# An antibody Fv against a secreted protein from Paracoccaceae

Target sequence: MWKAPIAAALAALLFSPAHAADWISEDGFVVHQTGPASFEVPWRGRSAVRDFWCAAGSYVRYELNLPGTTRVYRTSAVPRRSGQAMRFSLSPANAQPTGLAVIGSPKGLRAAHAVTFCDR

Starting Fv, numbered sequentially along each chain: VH: QVQLVESGGGLIQPGGSLRLSCAVSGFTISLLIMTWVRQAPGKGLEWVSVIFVFGITHYADSVVGRFTISRDNSKNTLYLQMNSLRAEDTAVYYCASEDPFTDDDELRLYWGQGTLVTVSS VL: DIQMTQSPSTLSASVGDRVTITCRASQSIHIDLAWYQQKPGKAPKLLIYDASKLKSGVPSRFSGSGSGTEFTLTISSLQPDDFATYYCQQLYDPSHRTFGQGTKVDIK

Backbone model:
């Protein structure tokens, strides 16, 4: 009989830093927190690169409630293969090009600008 | 460096139409957030309209339904079509651009020098 | 839309004075605020963005502070070149980037 005590599980939950709960954008993209400054947006079919950035920007602005000047970096490789999630960080470490067709291949986008890719 | 030059201003009677142009050089207009801002004589700055990178547009309540922002990527030019003009539309019209893509902390926001529109009998 | 209210509308000051201009937003805009200087017949010039970051080439006598709904622009020692009109602009809502009504700084 090797069951963890319920009290130990509850105590671990009470001392956990951030919630690992999914967030769902207005457009139905799921956002998974993957670390203190990192998260990912799973592929959901019929998704352009801009749709992942819309979800990322919306997460940073509206769920994390961070300033629109907060820089958001893609950390998953370009190009994205079909079915793969896109990963993001608020840290420039391991930053990849945005995957948007932009001269100079910039790495990063301010959250407020990422939200402008939500066709609304 | 990005440079913006407005043109097309002039004197027009109320109810008339006018199209403003903003010629962009030093960057591809399709990769910029483009904005019209106006300033009535002796008054403050008023935001008018924006076109986002993927073509979504927004307008101030004072101009919605009368003004249309657009761009021609082949000419690298922003437009403001102004219809049903009123005396309160008299202003210097500025175009402004913002580069939403960045590898640094610098805000890249550029202004033209403005073009005067006068709506009067 | 987010309303931006500046105060004062006009002020008179002498060279060497410390000048403070305030800007209030009708809702929280975090630090998404820019300050502009405009002289007659000229386009606005960006001074400060992100509430407190000086644009390259702007003199260090200009400073900005604030977050949320209350922001200030300070000129530590007013110079002759600083007589102008100053505007705040919220950059929080990219679809409606409203301005304050302006603050004219006149020579006393």
């Amino acid at each position: 009989m090797w069951k963890a005590p319920i009290a130990a599980a509850l105590a671990a939950l009470l001392f956990s830093p951030a919630h690992a709960a999914d967030w769902i954008s207005e457009d139905g993209f799921v956002v998974h927190q993957t670390g203190p400054a990192s998260f990912e947006v799973p592929w959901r079919g019929r998704s352009a690169v801009r749709d992942f950035w819309c979800a990322a920007g919306s997460y940073v602005r509206y769920e994390l409630n961070l300033p629109g000047t907060t820089r958001v970096y893609r950390t998953s490789a370009v190009p994205r293969r079909s079915g793969q999630a896109m990963r993001f960080s608020l840290s420039p470490a391991n930053a990849q090009p945005t995957g948007l067709a932009v001269i100079g291949s910039p790495k990063g986008l301010r959250a407020a600008h990422a939200v402008t890719f939500c066709d609304r | 460096q990005v440079q913006l030059v407005e043109s097309g201003g002039g004197l027009i009677q109320p109810g008339g139409s006018l199209r403003l142009s903003c010629a962009v050089s030093g960057f591809t207009i399709s990769l910029l957030i483009m904005t019209w801002v106006r300033q009535a004589p002796g008054k403050g700055l008023e935001w008018v309209s924006v076109i986002f990178v993927f073509g979504i547009t927004h307008y101030a309540d004072s101009v919605v339904g009368r003004f249309t922002i657009s761009r021609d990527n082949s000419k690298n030019t922003l437009y403001l079509q102004m219809n049903s003009l009123r005396a309160e539309d008299t202003a210097v019209y500025y175009c402004a651009s913002e580069d939403p893509f960045t590898d640094d902390d610098e805000l890249r926001l550029y202004w033209g020098q403005g073009t005067l529109v006068t709506v009067s009998s | 839309d987010i309303q931006m209210t500046q105060s004062p509308s006009t002020l008179s000051a002498s060279v060497g004075d410390r000048v403070t201009i305030t800007c209030r937003a009708s809702q929280s805009i975090h630090i998404d605020l820019a300050w502009y200087q405009q002289k007659p017949g000229k386009a606005p010039k960006l001074l400060i963005y992100d509430a407190s970051k000086l644009k390259s080439g702007v003199p260090s006598r200009f400073s900005g502070s604030g977050s949320g709904t209350e922001f200030t622009l300070t000129i530590s020692s007013l110079q002759p070149d600083d007589f102008a009109t100053y505007y705040c602009q919220q950059l929080y809502d990219p679809s409606h980037r409203t301005f304050g009504q302006g603050t004219k700084v006149d020579i006393k």

All structures and binding effects described here come from prediction, not from experiment.

## VL I31L and VL D32S

The starting Fv is the reference. Its VL Ile31, in CDR-L1, rests on target Pro67, while VL Asp32 forms a salt bridge with target Arg61 and hydrogen-bonds to the Gly68 backbone.

The predicted effect is negative, with no reliable placement of the Fv. Serine cannot replace the charge pairing, though the reshaped neighbor may also contribute.

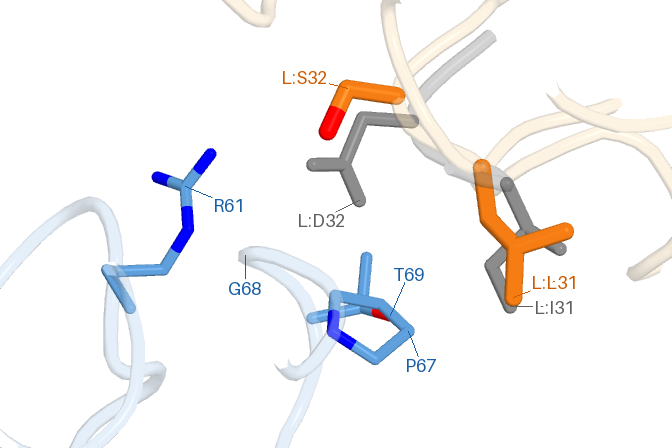
VL I31L and D32S overlaid on the reference pose near target Arg61 and Pro67, with old side chains gray, new ones orange and target residues blue. In every panel, a dashed line is a polar contact in that particular model; a bond that most other predictions lack is treated as absent in the text.

## VH L107I and VL D32T

VH Leu107, in CDR-H3, only grazes target Arg110. VL Asp32 is the partner of target Arg61.

The calculation disfavors this variant and leaves its docking uncertain. Threonine, like serine, is neutral, so the missing carboxylate is a plausible common cause.

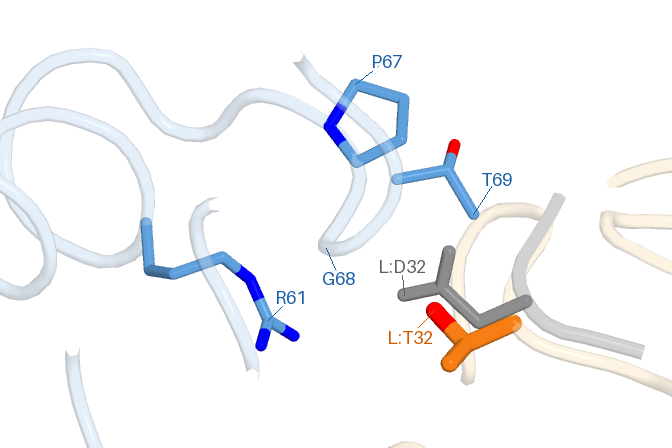
VL D32T overlaid near target Arg61 and Gly68.

## VH F101Q and VL H30F

VH Phe101, in CDR-H3, lies against target Pro106 and Leu109. VL His30 touches and hydrogen-bonds to target Asn65.

The pair underperforms in silico, and no dependable complex emerges. Both edits look mismatched: glutamine brings an amide to a nonpolar patch, and phenylalanine lacks histidine's hydrogen-bonding nitrogens.

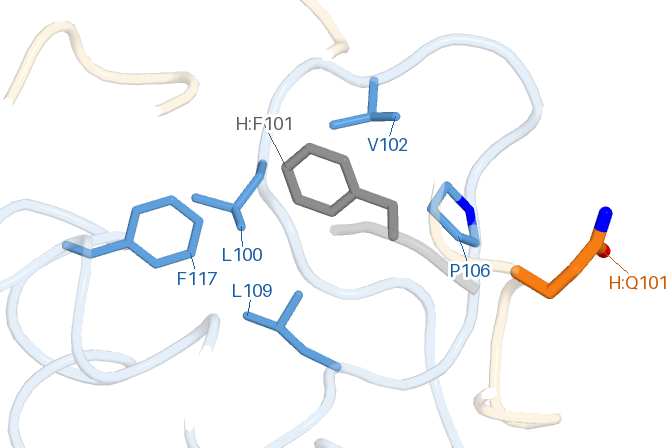
VH F101Q overlaid near target Pro106 and Leu109.

## VH F101V and VL H30W

The same positions change, replacing the rings that meet target Pro106 and Leu109 (VH Phe101) and target Asn65 (VL His30).

This variant is expected to be a weaker binder, and its pose is unresolved. Valine is nonpolar but probably too short, while tryptophan may be too bulky for the histidine's place.

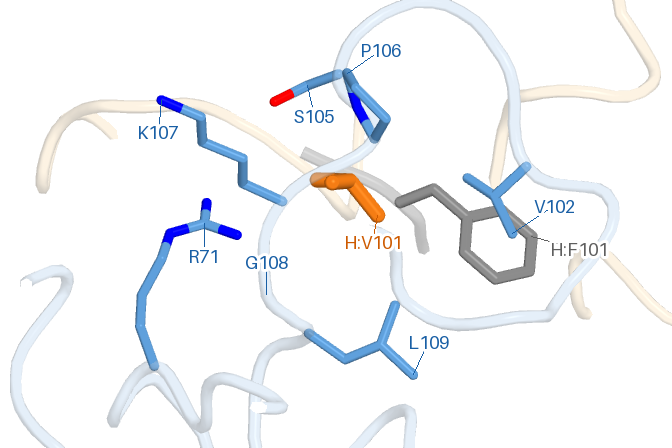
VH F101V beside target Val102, Pro106 and Leu109.

## VH F54N and VH D103S

VH Phe54, in CDR-H2, sits against target Leu100 and Phe117. VH Asp103 brushes target Arg71, Pro106 and Lys107.

The edits have a negative predicted effect and yield no trustworthy pose. Asparagine likely gives up hydrophobic burial, and serine removes a negative charge near basic residues.

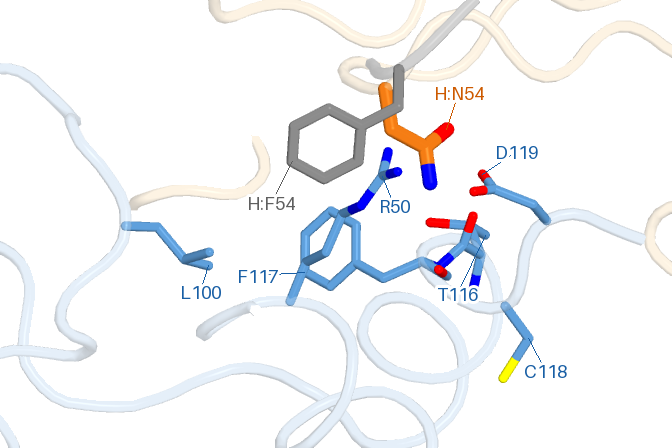
VH F54N overlaid near target Leu100 and Phe117.

## VH D99G and VL P94R

VH Asp99 has no consistent contact with the target. VL Pro94, in CDR-L3, leans on target Thr116.

The variant is disfavored by the calculation, which cannot place it firmly. Adding a glycine and removing a proline could loosen both loops, and arginine may fit poorly against this helix.

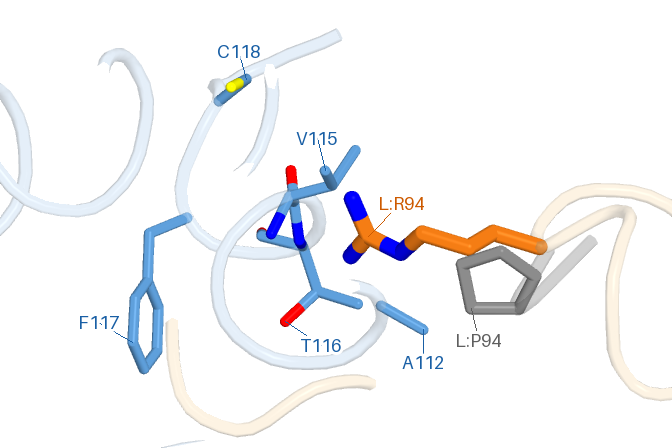
VL P94R overlaid near target Ala112 and Thr116.

## VH E98V and VH D105S

In CDR-H3, VH Glu98 touches and hydrogen-bonds to target His113, and VH Asp105 forms a salt bridge with target Arg71.

A weaker binder is expected, with no settled orientation. Valine's side chain cannot hydrogen-bond and serine's is uncharged, so either loss could be responsible.

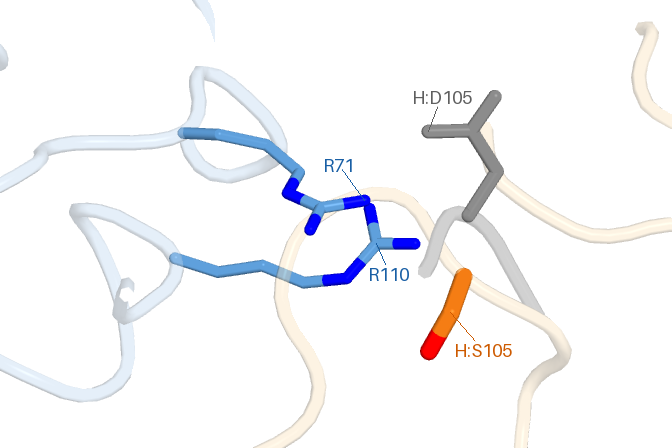
VH D105S overlaid near target Arg71 and Arg110.

## VH F54Q and VL D50L

VH Phe54 covers target Leu100 and Phe117, while VL Asp50, in CDR-L2, touches target Thr69.

In silico, the combination underperforms and gives no clear binding mode. Glutamine's extra length over asparagine apparently does not replace the ring, although leucine may also be unwelcome beside a polar threonine.

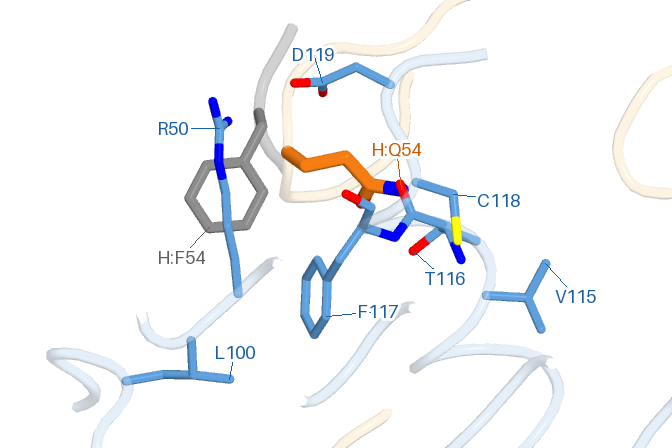
VH F54Q overlaid near target Leu100 and Phe117.

## VH F52Y and VH F54N

Both edits fall in CDR-H2, where VH Phe52 contacts target Thr116 and VH Phe54 contacts target Leu100 and Phe117.

The predicted effect is negative and the pose doubtful. Losing the VH Phe54 ring could suffice, so this says little about tyrosine's added hydroxyl.

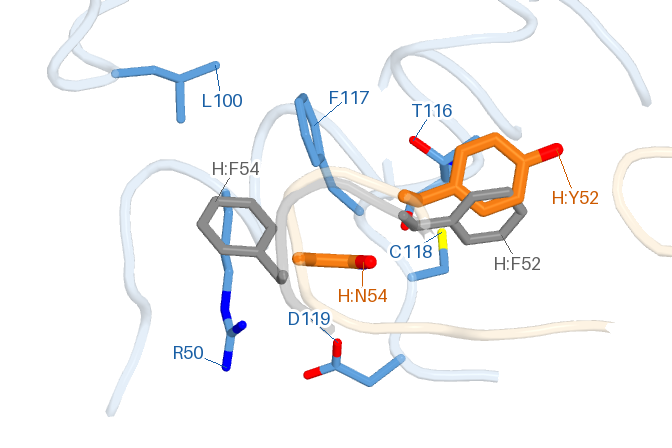
VH F52Y and F54N overlaid near target Leu100, Thr116 and Phe117.

## VH F52Q and VL H30W

These edits replace VH Phe52, against target Thr116, and VL His30, hydrogen-bonded to target Asn65.

The calculation disfavors them and finds no convincing arrangement. Glutamine offers less nonpolar surface, and every larger ring tried in place of VL His30 has accompanied a loss, suggesting that histidine's compact polarity matters.

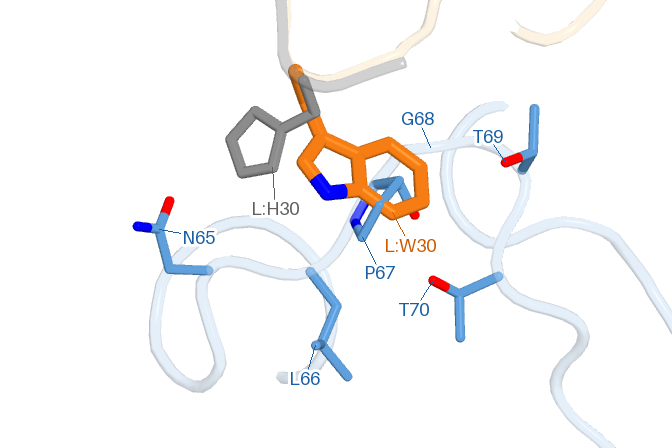
VL H30W overlaid near target Asn65 and Pro67.

## VH D105N and VL D50E

VH Asp105 pairs with target Arg71, and VL Asp50 lies against target Thr69.

The variant is expected to bind more weakly, and its placement is unreliable. Asparagine keeps the shape but drops the charge, while glutamate keeps the charge but adds length. Either property may matter.

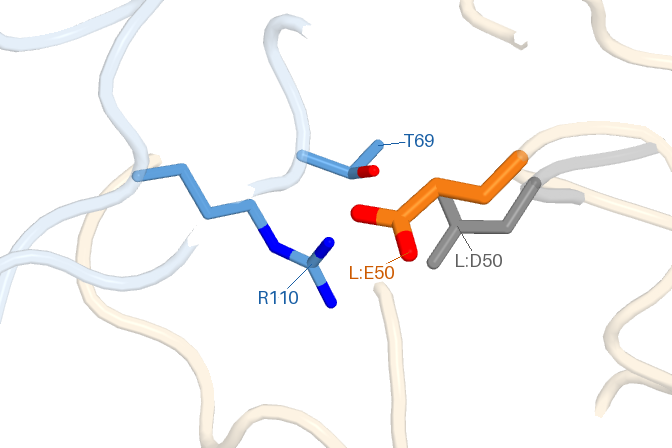
VL D50E overlaid near target Thr69 and Arg110.

## VH T28N and VH F54I

VH Thr28 makes no lasting target contact, whereas VH Phe54 meets target Leu100 and Phe117.

This variant underperforms the reference in silico, without a well-defined pose. With isoleucine faring poorly alongside the amides, the site seems to need a broad aromatic face, though no variant changes VH Phe54 alone.

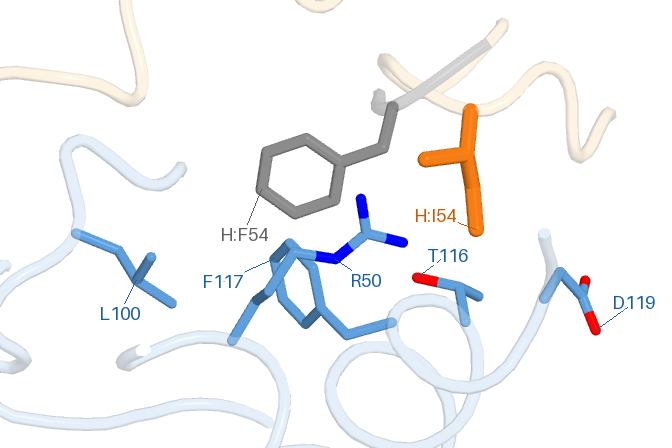
VH F54I beside target Leu100 and Phe117.

## VH L31F and VL R97K

VH Leu31, in CDR-H1, touches target Val102. VL Arg97 has no regular partner on the target.

The predicted effect is strongly positive, and this variant becomes the reference. VH Phe31 spreads across target Ala101, Val102 and Ile103, while VL Lys97 makes no steady contact. Nearby, VH Phe52 gains target Asp119 and VH Ile56 gains target Arg120. Fuller coverage of a hydrophobic loop is the likeliest explanation, but an indirect contribution from the lysine cannot be excluded.

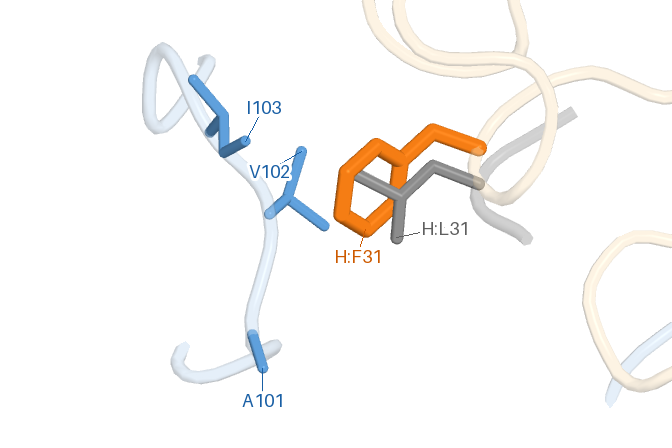
VH L31F beside target Ala101, Val102 and Ile103.

## VH E98F and VH E106G

In the new reference, VH Glu98 hydrogen-bonds to target His113, and VH Glu106 makes a backbone hydrogen bond with target Arg110.

The calculation strongly disfavors the pair and cannot dock it with confidence. Phenylalanine, like valine earlier, offers the histidine no hydrogen bond, and glycine may make CDR-H3 too flexible.

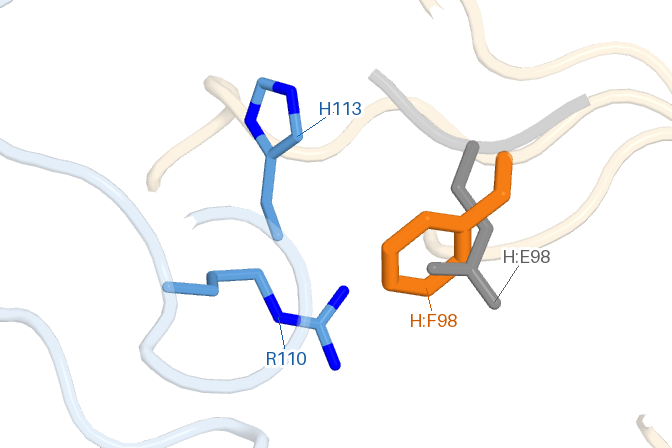
VH E98F beside target Arg110 and His113.

## VH T102E and VL Y92D

VH Thr102 makes a backbone hydrogen bond with target Arg71. VL Tyr92, in CDR-L3, now only skims target Arg61 and Tyr62.

The variant outperforms the reference by a wide margin in silico and replaces it. VH Glu102 keeps the backbone bond, and VL Asp92 makes both a salt bridge and a backbone hydrogen bond with target Arg61. VH Phe101 gains target Phe117, VL His30 gains target Pro67, and VL Ile31 gains target Thr69. Contacts are lost between VH Ile33 and target His113, and between target Asp119 and both VH Phe52 and VH His58.

The new salt bridge is the most evident reason, though the glutamate may also help by adding negative charge near target arginines.

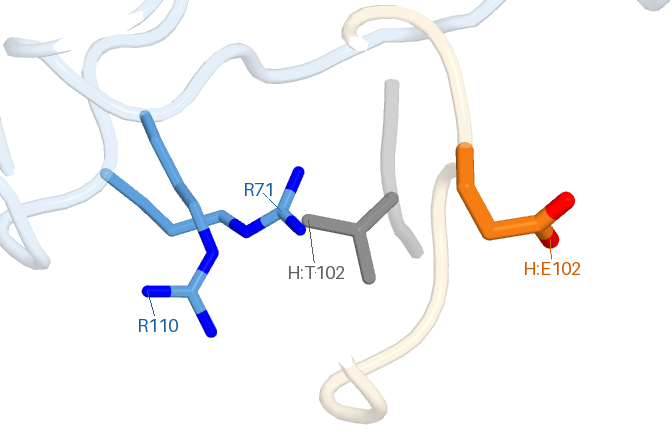
VH T102E beside target Arg71 and Arg110.

## VH P100A and VH F101I

VH Pro100 rests on target His113 and shares a backbone hydrogen bond with it. VH Phe101 now nestles among target Leu100, Val102, Pro106, Leu109 and Phe117.

A much weaker binder is expected, with an indeterminate pose. Isoleucine, like valine, probably underfills this hydrophobic site, and alanine removes the proline's restraint on the loop.

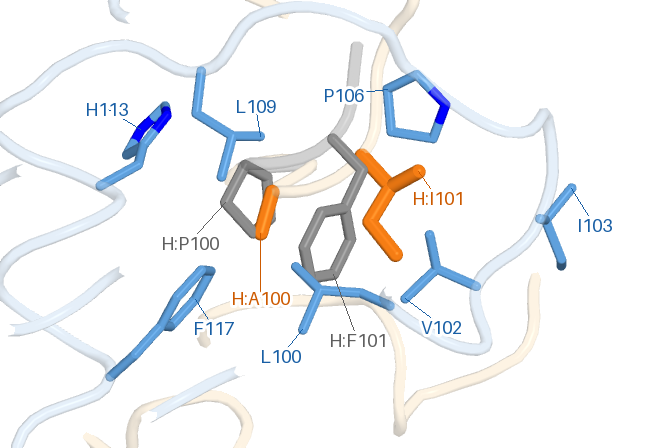
VH P100A and F101I overlaid near target Leu109, His113 and Phe117.

## VH H58T and VL L91G

VH His58 makes only glancing contact with target Arg120, and VL Leu91 has no stable target contact.

The predicted effect is strongly negative, and no credible pose results. The contacts do not explain this, although glycine might remove internal support for CDR-L3.

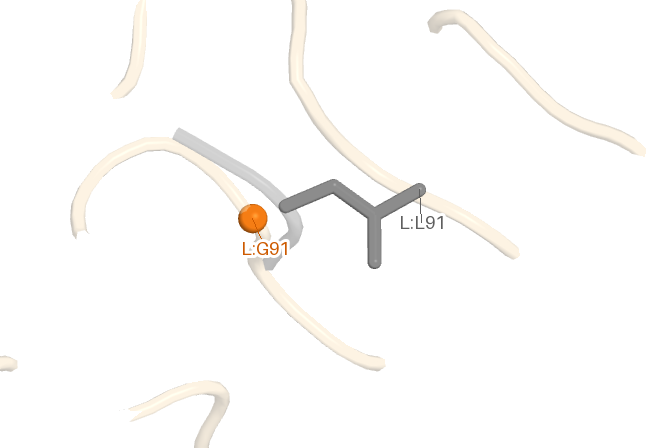
VL L91G overlaid on the reference pose, with no target residue near enough to draw.

## The design with VH L31F, VH T102E, VL Y92D and VL R97K

The best design overall carries these edits. It is expected to be a much stronger binder than the starting Fv, and its interface is modelled with confidence.

Final sequence: VH: QVQLVESGGGLIQPGGSLRLSCAVSGFTISFLIMTWVRQAPGKGLEWVSVIFVFGITHYADSVVGRFTISRDNSKNTLYLQMNSLRAEDTAVYYCASEDPFEDDDELRLYWGQGTLVTVSS VL: DIQMTQSPSTLSASVGDRVTITCRASQSIHIDLAWYQQKPGKAPKLLIYDASKLKSGVPSRFSGSGSGTEFTLTISSLQPDDFATYYCQQLDDPSHKTFGQGTKVDIK

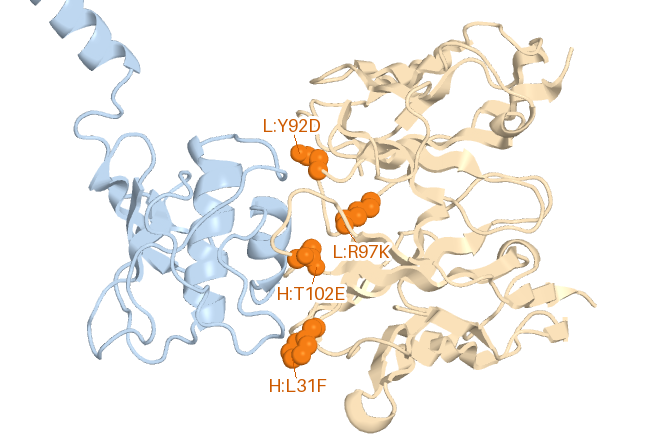
The final complex, with the target pale blue, the binder pale orange and side chains that differ from the start as orange spheres.

## What the predictions favor against this target

Since all edits came in pairs, preferences at single positions are inferences. The predictions favor aromatic rings on the target's hydrophobic surface: VH Phe31 on Val102 and Ile103, VH Phe101 among Leu100, Val102, Pro106, Leu109 and Phe117, VH Phe54 on Phe117 and Arg50, and VH Phe52 on Thr116.

They also favor acids facing the target's arginines, with VL Asp32 and VL Asp92 at Arg61 and VL Asp50 at Arg110. The acidic stretch from VH Glu102 to Asp105 holds target Arg71, Lys107 and Arg110, mainly through backbone hydrogen bonds. Target His113 suits a hydrogen-bonding VH Glu98 beside a rigid VH Pro100, and target Asn65 suits the small polar ring of VL His30.

The calculations argue against shrinking these phenylalanines or making them polar, neutralizing the acids, enlarging VL His30, and replacing loop prolines or introducing glycines, even where a residue has little contact with the target.